The binder covered one face of a β-sheet, along with its edge strand and a neighbouring helix, on a DUF1795 domain-containing protein from Enterobacterales. A binder helix lay across the sheet, and a binder strand paired with its edge. All structures and binding effects described here were predicted by computation; none was measured.

Target: MSELSSFTLLNEGQIILPDGYQDRTVNIFTSFAKDAPSFTVSRDSLEPNEALAAYIDRQLAQMQQHLKQWQQSERCPATLGENLSHGEIVHGSYQRNGRQVWQQQAVFNLQGAHILVFTMTATVMLTEADNVLFDSLLKRFRLHA

Starting binder, 69 residues: SRVSIWLANVIIIILIKEDEDYEKEIKKYIPDISRLKVDVYETDDGNFEINIIDPDGNEVSLELKSEEI

The two are predicted to dock like this:
């Protein structure tokens, strides 16, 4: 099965990865504002013959297994860009060092087996303004020109 | 064994934002944490080994105890 290789951006430009190589870059955005959410964009791949729903099952199983007092919302539909991909969003919370951590993760299957995961994380409960901000980030996503 | 990307996202946020000691250690080797390649593995003891590399090839390896997440 021939899949388009992932692009990896360098300071100097970009490269096209050979088949069988995966871009595992994480983009990380933090704010100086206290209690403001952090954002990440992560890359992954589906396993052979794996549907997006099953991929998400595997992710949530590990969250449940390793995080203290993991709680999750229903899985809801999400859209990336202007109908570039239809995926799912899940809100979750867990406890670390006696503090609650809140997050939401939106996950999309792009061309072939390529997965993008957008994550917002905060140490205070996410507000409606945070949800609007996250949705705007997803809606404004554009593939590289 | 390699952990899932969702759990890895939790771990990287701990290392770069939530824990001052880990953030300080990473910054000794990696000046800019905004764009990283991160691999997280669970050890046989249930702890985590983390490998972080930036686009310039600066790298750091860390261990995080299971009780720290």
């Amino acid at each position: 099965m021939s899949e388009l290789s992932s692009f990896t951006l360098l300071n100097e430009g970009q490269i096209i990865l050979p088949d069988g190589y995966q871009d595992r870059t994480v983009n990380i955005f933090t704010s100086f504002a206290k209690d403001a959410p952090s954002f990440t964009v992560s890359r992954d791949s589906l396993e052979p013959n794996e549907a997006l729903a099953a991929y998400i099952d595997r992710q949530l199983a590990q969250m449940q297994q390793h995080l203290k007092q993991w709680q999750q919302s229903e899985r809801c539909p999400a859209t990336l860009g202007e109908n570039l991909s239809h995926g799912e969003i899940v809100h979750g919370s867990y406890q670390r060092n006696g503090r609650q951590v809140w997050q939401q993760q939106a996950v999309f299957n792009l061309q072939g087996a390529h997965i993008l995961v957008f994550t917002m994380t905060a140490t205070v409960m996410l507000t409606e303004a945070d949800n609007v901000l996250f949705d705007s980030l997803l809606k404004r996503f554009r593939l590289h020109a | 064994s390699r952990v899932s990307i969702w759990l890895a996202n939790v771990i990287i946020i701990i290392l770069i934002k939530e824990d001052e000691d880990y953030e300080k250690e990473i910054k000794k080797y990696i000046p800019d944490i905004s764009r990283l390649k991160v691999d997280v593995y669970e050890t046989d003891d249930g702890n985590f080994e983390i490998n972080i590399i930036d686009p310039d090839g600066n790298e750091v390896s860390l261990e995080l105890k299971s009780e720290e997440i």

Every mutation was made in the binder. Each mutant was compared with the reference, meaning the best design so far, and was discarded unless it improved on it.

## Mutant 1: Leu7→Tyr + Ile69→Val

Helix residue Leu7 and terminal Ile69 both rested on target His66 and Leu67. By the model, the mutant was less likely to bind. Tyr7 added target Met63, but Val69 only grazed the surface. Either the bulkier ring or the shortened side chain could have been responsible.

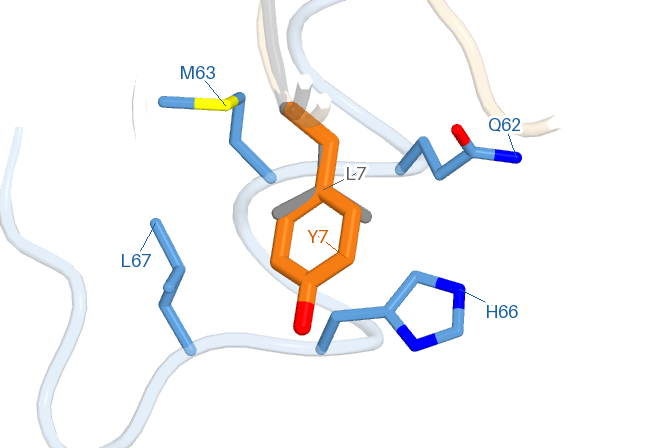
Leu7→Tyr beside target Met63, His66 and Leu67, with the old side chain gray, the new one orange and target residues blue. In every panel, a dashed line is a polar contact in that particular model; the text follows the consensus of the predictions, so the two can differ.

## Mutant 2: Ser34→Leu + Arg35→Leu

Ser34 paired its backbone with target Ile28, while Arg35 hydrogen-bonded to the target's Leu9 backbone and lay against its Leu10 and Thr25. The predicted chance of binding fell. Leu34 kept the pairing and reached target Phe29, but Leu35 retained only Thr25. Losing arginine's reach and hydrogen bond may have outweighed the gain.

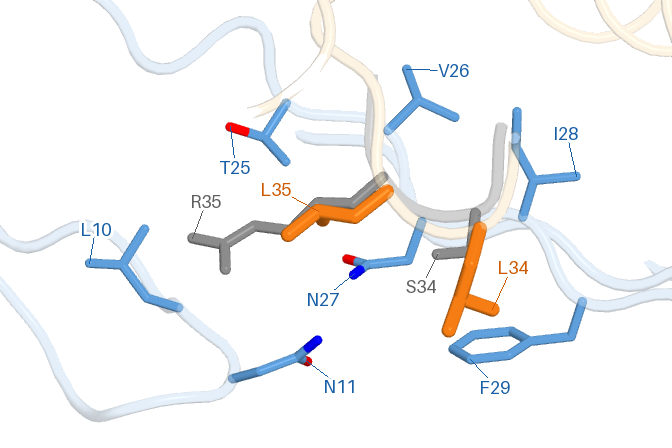
Ser34→Leu + Arg35→Leu near target Leu10, Thr25, Ile28 and Phe29.

## Mutant 3: Ile5→His

Early in the helix, Ile5 leaned on target Asp44 and bonded through its backbone to target Gln59. The model judged this mutant less likely to bind. His5 added a hydrogen bond to target Ser42 and contact with Val117, but binder Trp6 and Asn9 each lost a contact. The ring may have unsettled the helix.

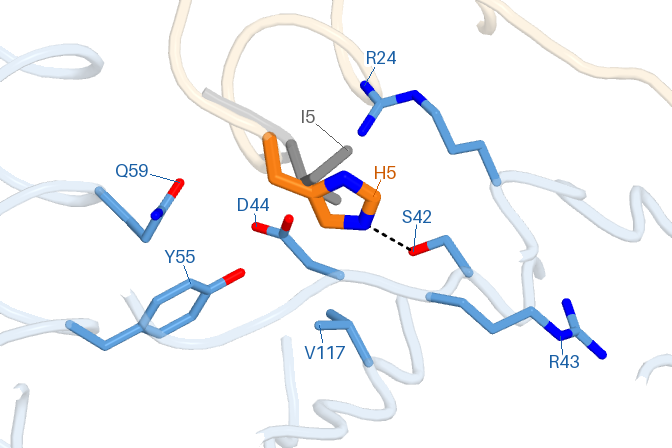
Ile5→His among target Ser42, Asp44, Gln59 and Val117.

## Mutant 4: Phe48→Tyr

Phe48, on the second strand, lay against target His66. Binding was about as likely as before, by the model. The new hydroxyl bonded to His66 while binder Glu42 stopped doing so, suggesting an even exchange.

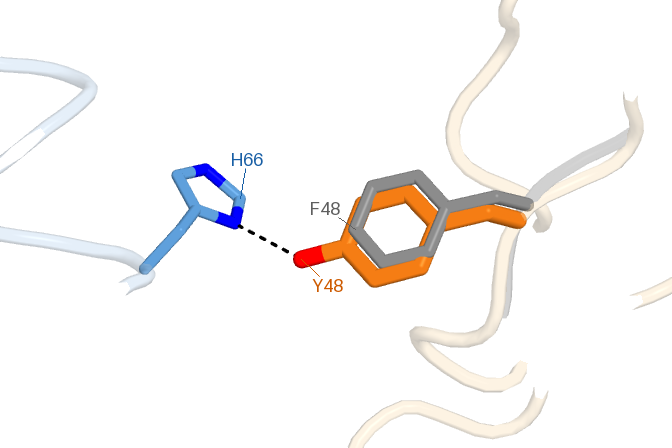
Phe48→Tyr next to target His66.

## Mutant 5: Ile13→Lys + Glu18→Pro + Glu42→Ile

Ile13 covered target Thr40 and Thr121, Glu18 formed a salt bridge with target Arg96, and Glu42 bonded to target His66. The mutant was far less likely to bind, by the model, which could not place it reliably. Burying a charge and putting proline in a helix are both plausible causes.

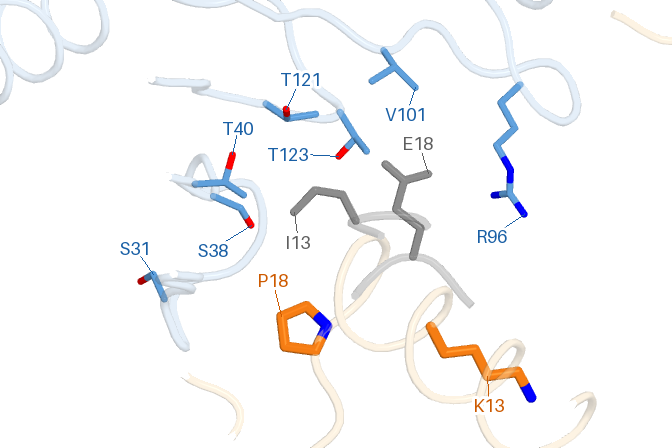
Ile13→Lys + Glu18→Pro, overlaid on the reference pose, near target Thr40, Arg96 and Thr121.

## Mutant 6: Lys37→Gln

Lys37, on the first strand, only brushed target Arg24 and Thr25. The predicted likelihood of binding hardly moved. Gln37 likewise skimmed Arg24, so the charge here probably mattered little.

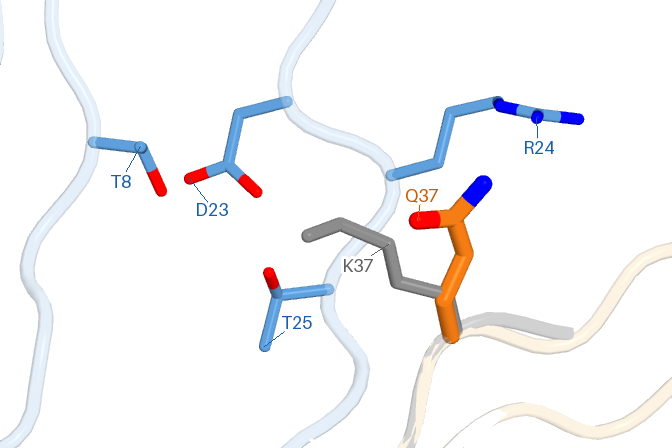
Lys37→Gln beside target Arg24 and Thr25.

## Mutant 7: Arg2→Phe + Ile14→Val + Glu18→Asn

Arg2 sat against the like-charged target Arg24, while Ile14 and Glu18 both engaged target Arg96. The model found binding about equally likely. Phe2 made little contact, Val14 added target Val101, and Asn18 traded the salt bridge for target Thr123. Gains and losses may have cancelled.

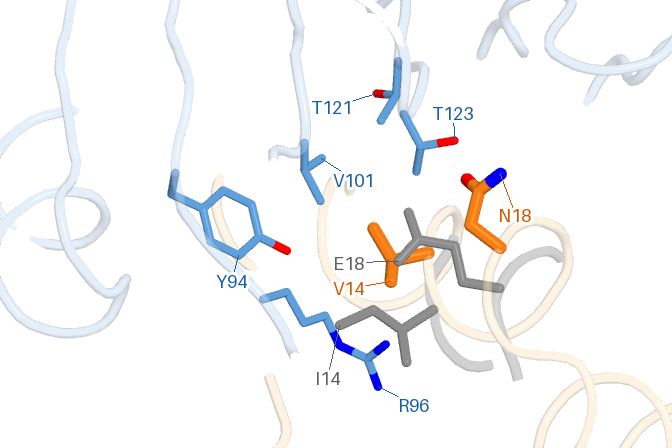
Ile14→Val + Glu18→Asn near target Arg96, Val101 and Thr123.

## Mutant 8: Asp19→Val + Leu36→Phe + Glu68→Asp

Asp19 formed a salt bridge with target Arg96, to which the Glu68 backbone also bonded. Leu36 paired with target Val26 and rested on Ile28. Binding became much less likely in the model, and no dependable pose emerged. The removed charge or the enlarged strand residue might have contributed.

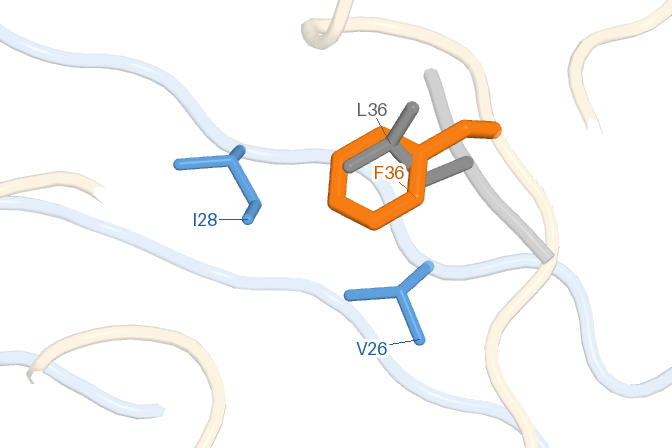
Leu36→Phe beside target Val26 and Ile28.

## Mutant 9: Leu36→Tyr

Leu36, which met the target's edge strand at Val26 and Ile28, was now changed alone. This mutant was less likely to bind, by the model. Tyr36 kept the backbone pairing and touched both residues, so the contacts did not explain the decline. Together with mutant 8, it suggested that rings fitted poorly here.

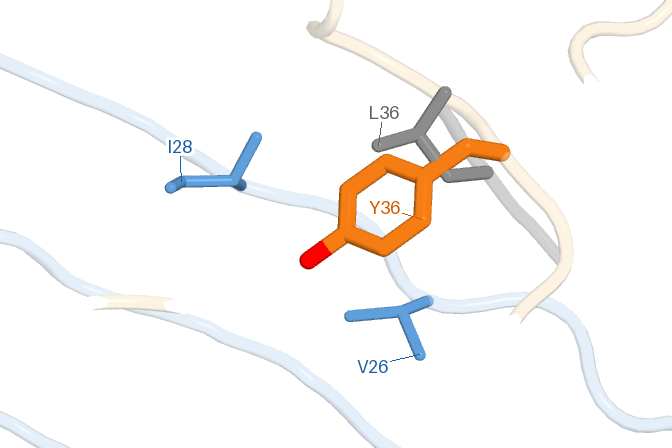
Leu36→Tyr against target Val26 and Ile28.

## Mutant 10: Glu18→Met

At the end of the helix, Glu18 held its salt bridge to target Arg96. The model rated the mutant more likely to bind, and it became the reference. Met18 settled on target Val101 and Thr123. Covering this patch was apparently worth more than the ion pair, perhaps because binder Asp19 could already balance Arg96.

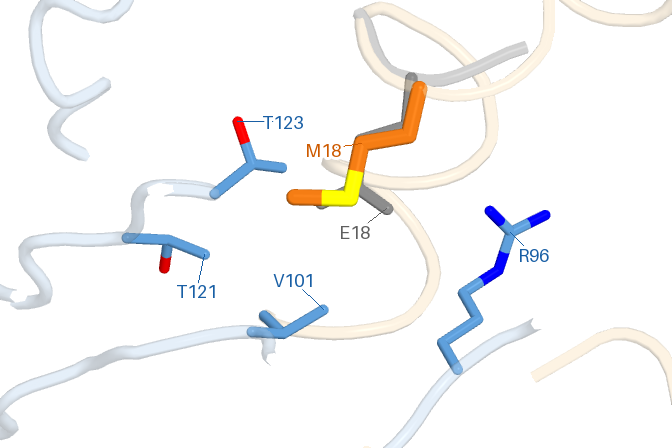
Glu18→Met among target Arg96, Val101 and Thr123.

## Mutant 11: Trp6→Phe + Lys17→Asn

Trp6 filled a largely hydrophobic pocket between the target's helix and sheet, including Ile56, Leu60, Met63, Val90, Val107 and Val117. Lys17 grazed target Thr30, Ser31 and Ser38. The modelled chance of binding stayed level. Phe6 lost Ile56 and Val90 but probably filled enough of the pocket, while Asn17 rested on Thr30.

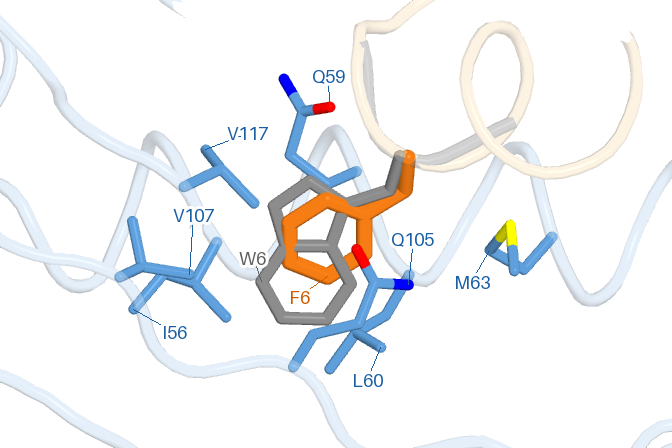
Trp6→Phe among target Ile56, Leu60, Met63, Val107 and Val117.

## Mutant 12: Met18→Tyr + Glu67→Phe

Met18 lay on target Val101 and Thr123, and Glu67 had only slight contact with target Asn97. By the model, binding grew more likely, and both mutations entered the reference. Tyr18 packed against target Ser38 and Thr123 and hydrogen-bonded to the Ser38 side chain and the Ala36, Ser38 and Thr121 backbones. Phe67 remained peripheral, making tyrosine the likelier contributor, although it was not tested alone.

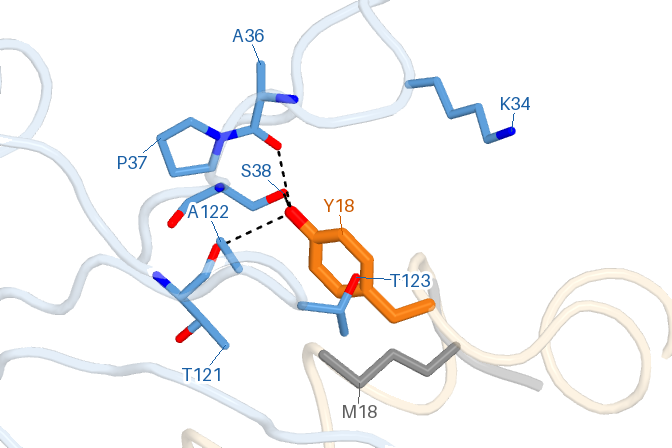
Met18→Tyr near target Ala36, Ser38, Thr121 and Thr123.

## Mutant 13: Trp6→Phe

Trp6 still occupied the pocket between the target's helix and sheet. The mutant was neither more nor less likely to bind, by the model. Phe6 again missed target Ile56 and Val90 but touched Leu60, Met63, Val107 and Val117. Either aromatic ring seemed sufficient.

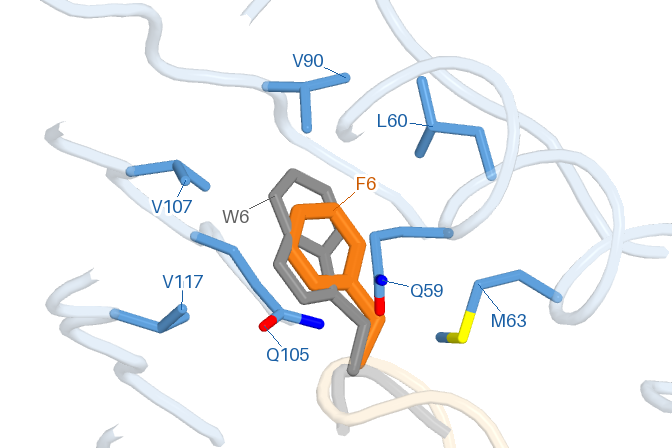
Trp6→Phe among target Leu60, Met63, Val90, Val107 and Val117.

## Mutant 14: Lys17→His + Ile33→Trp

Lys17 now lay on target Thr30 and bonded to the Ser31 backbone, while loop residue Ile33 skimmed target Ile28 and Thr30. The model gave this mutant a lower chance of binding. His17 lost the hydrogen bond, and Trp33 added bulk without firm contact; either might have been the cost.

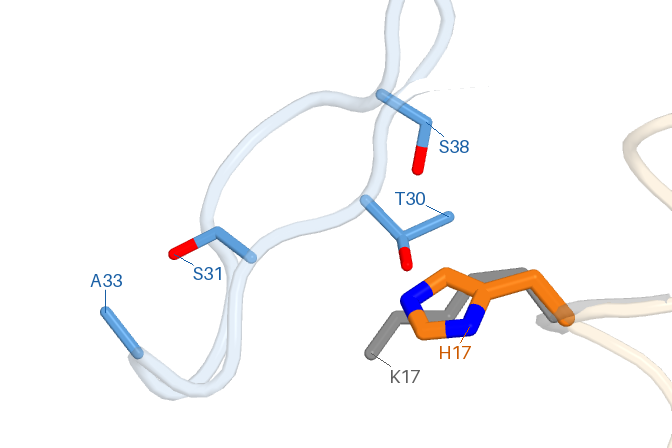
Lys17→His beside target Thr30 and Ser31.

## Mutant 15: Ile5→Leu + Phe67→Tyr + Ile69→Trp

Ile5 touched target Asp44 and Gln59, Phe67 grazed target Asn97, and Ile69 met target Leu67 and Tyr94. Binding was predicted to be less likely. Leu5 added target Ser42 and Val117, Tyr67 found no lasting partner, and Trp69 shifted to target Lys68 and Arg96. Binder Ser4 and Trp6 lost contacts, hinting again at a disturbed helix, though no single mutation could be blamed.

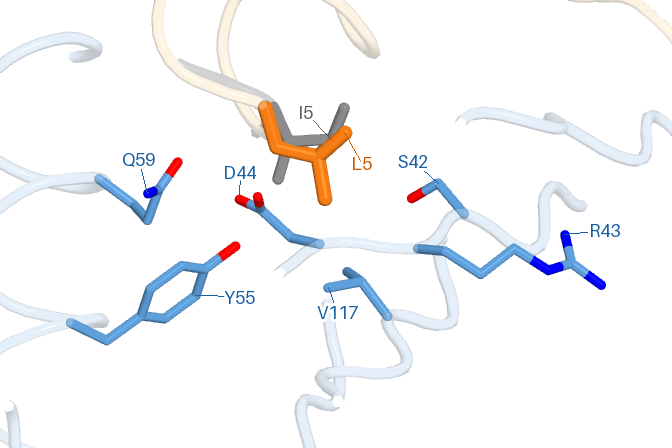
Ile5→Leu near target Ser42, Asp44, Gln59 and Val117.

## Mutant 16: Leu7→Tyr + Lys17→Arg

Leu7 packed against target Met63, His66 and Leu67, and Lys17 engaged target Thr30 and Ser31. The modelled likelihood of binding dropped sharply. Tyr7 lost Met63, Arg17 lost the Ser31 bond, and several other helix contacts changed. Tyr7 had also appeared in mutant 1, which cast suspicion on it without isolating its effect.

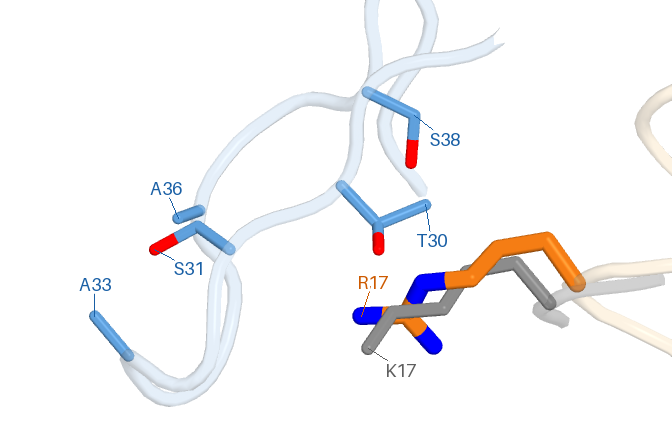
Lys17→Arg beside target Thr30 and Ser31.

## Mutant 17: Val10→Gln + Lys37→Val + Pro55→Gln

In mid-helix, Val10 rested on target Tyr94 and Gln103. Lys37 brushed target Arg24, and Pro55 had no stable target contact. This mutant was more likely to bind, by the model, and became the reference. Gln10 kept the packing and hydrogen-bonded to target Tyr94, Gln103 and Thr121; Val37 lay against Arg24, and Gln55 stayed clear. Satisfying the sheet's polar groups was a plausible reason, but the three effects were not separated.

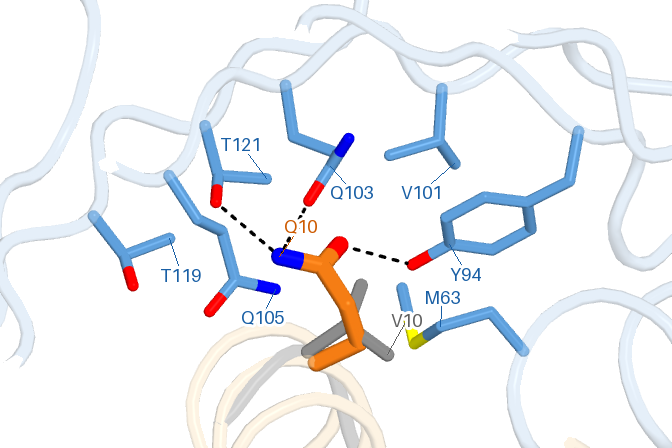
Val10→Gln among target Tyr94, Gln103 and Thr121.

## Mutant 18: Arg2→Ser + Ile16→Gly + Glu42→Tyr

Arg2 lay near target Arg24, Ile16 covered target Ile28, and Glu42 bonded to target His66. The model made binding far less likely and offered no trustworthy pose. Glycine may have removed packing and weakened the helix, although replacing Glu42 could also have mattered.

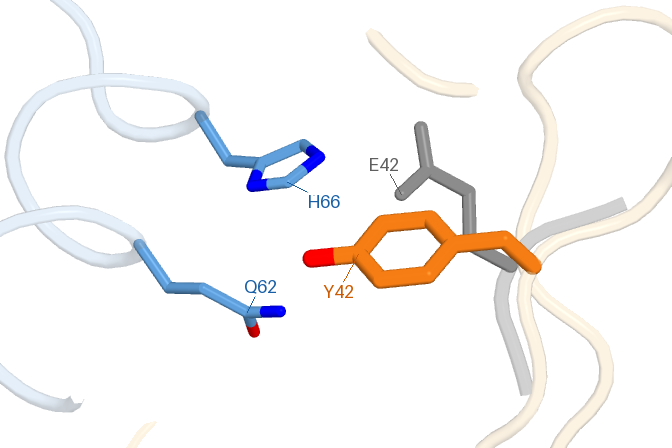
Glu42→Tyr, overlaid on the reference pose, near target Gln62 and His66.

## What the predictions favored

The best design was mutant 17, carrying Val10→Gln + Glu18→Tyr + Lys37→Val + Pro55→Gln + Glu67→Phe relative to the start. By the model, it was far more likely to bind than the starting binder, and its interface was confidently predicted.

Final binder: SRVSIWLANQIIIILIKYDEDYEKEIKKYIPDISRLVVDVYETDDGNFEINIIDQDGNEVSLELKSFEI

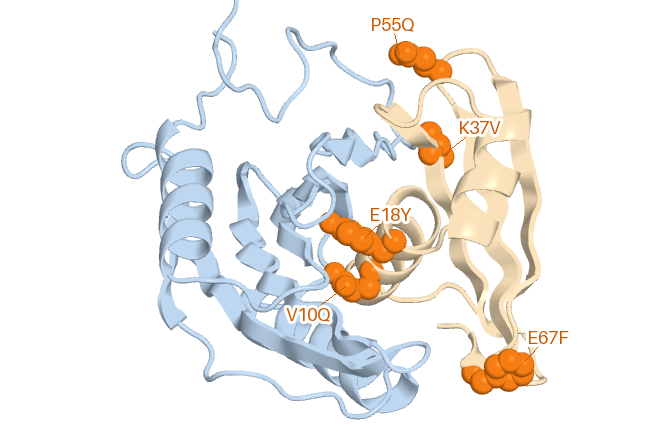
The final complex, with the target pale blue, the binder pale orange and side chains that differ from the start as orange spheres.

The predictions favored a binder helix that matched the target's mixed chemistry. Its hydrophobic contacts came from Trp or Phe at position 6, in the pocket between helix and sheet, supported by Ile5, Leu7, Ile13, Ile14 and Ile16. Asn9 and Gln10 offered amides to the polar middle of the sheet. At position 18, Met was preferred to Glu, and the best design used Tyr, whose hydroxyl could reach the target backbone.

Around the helix, the favored designs kept the backbones of binder residues 34 and 36 paired with the target's edge strand. Binder Asp19 and Asp39 countered target Arg96 and Arg24, while binder Glu42 and Phe48 met target His66.

The clearest mutations to avoid, by the model, were His at position 5 and Tyr at 36, each unfavorable alone despite added contacts. Tyr at 7, Lys at 13, Gly at 16, Pro at 18 and replacements of Arg35, Asp19, Glu42 or Ile69 were suspect only as parts of combinations.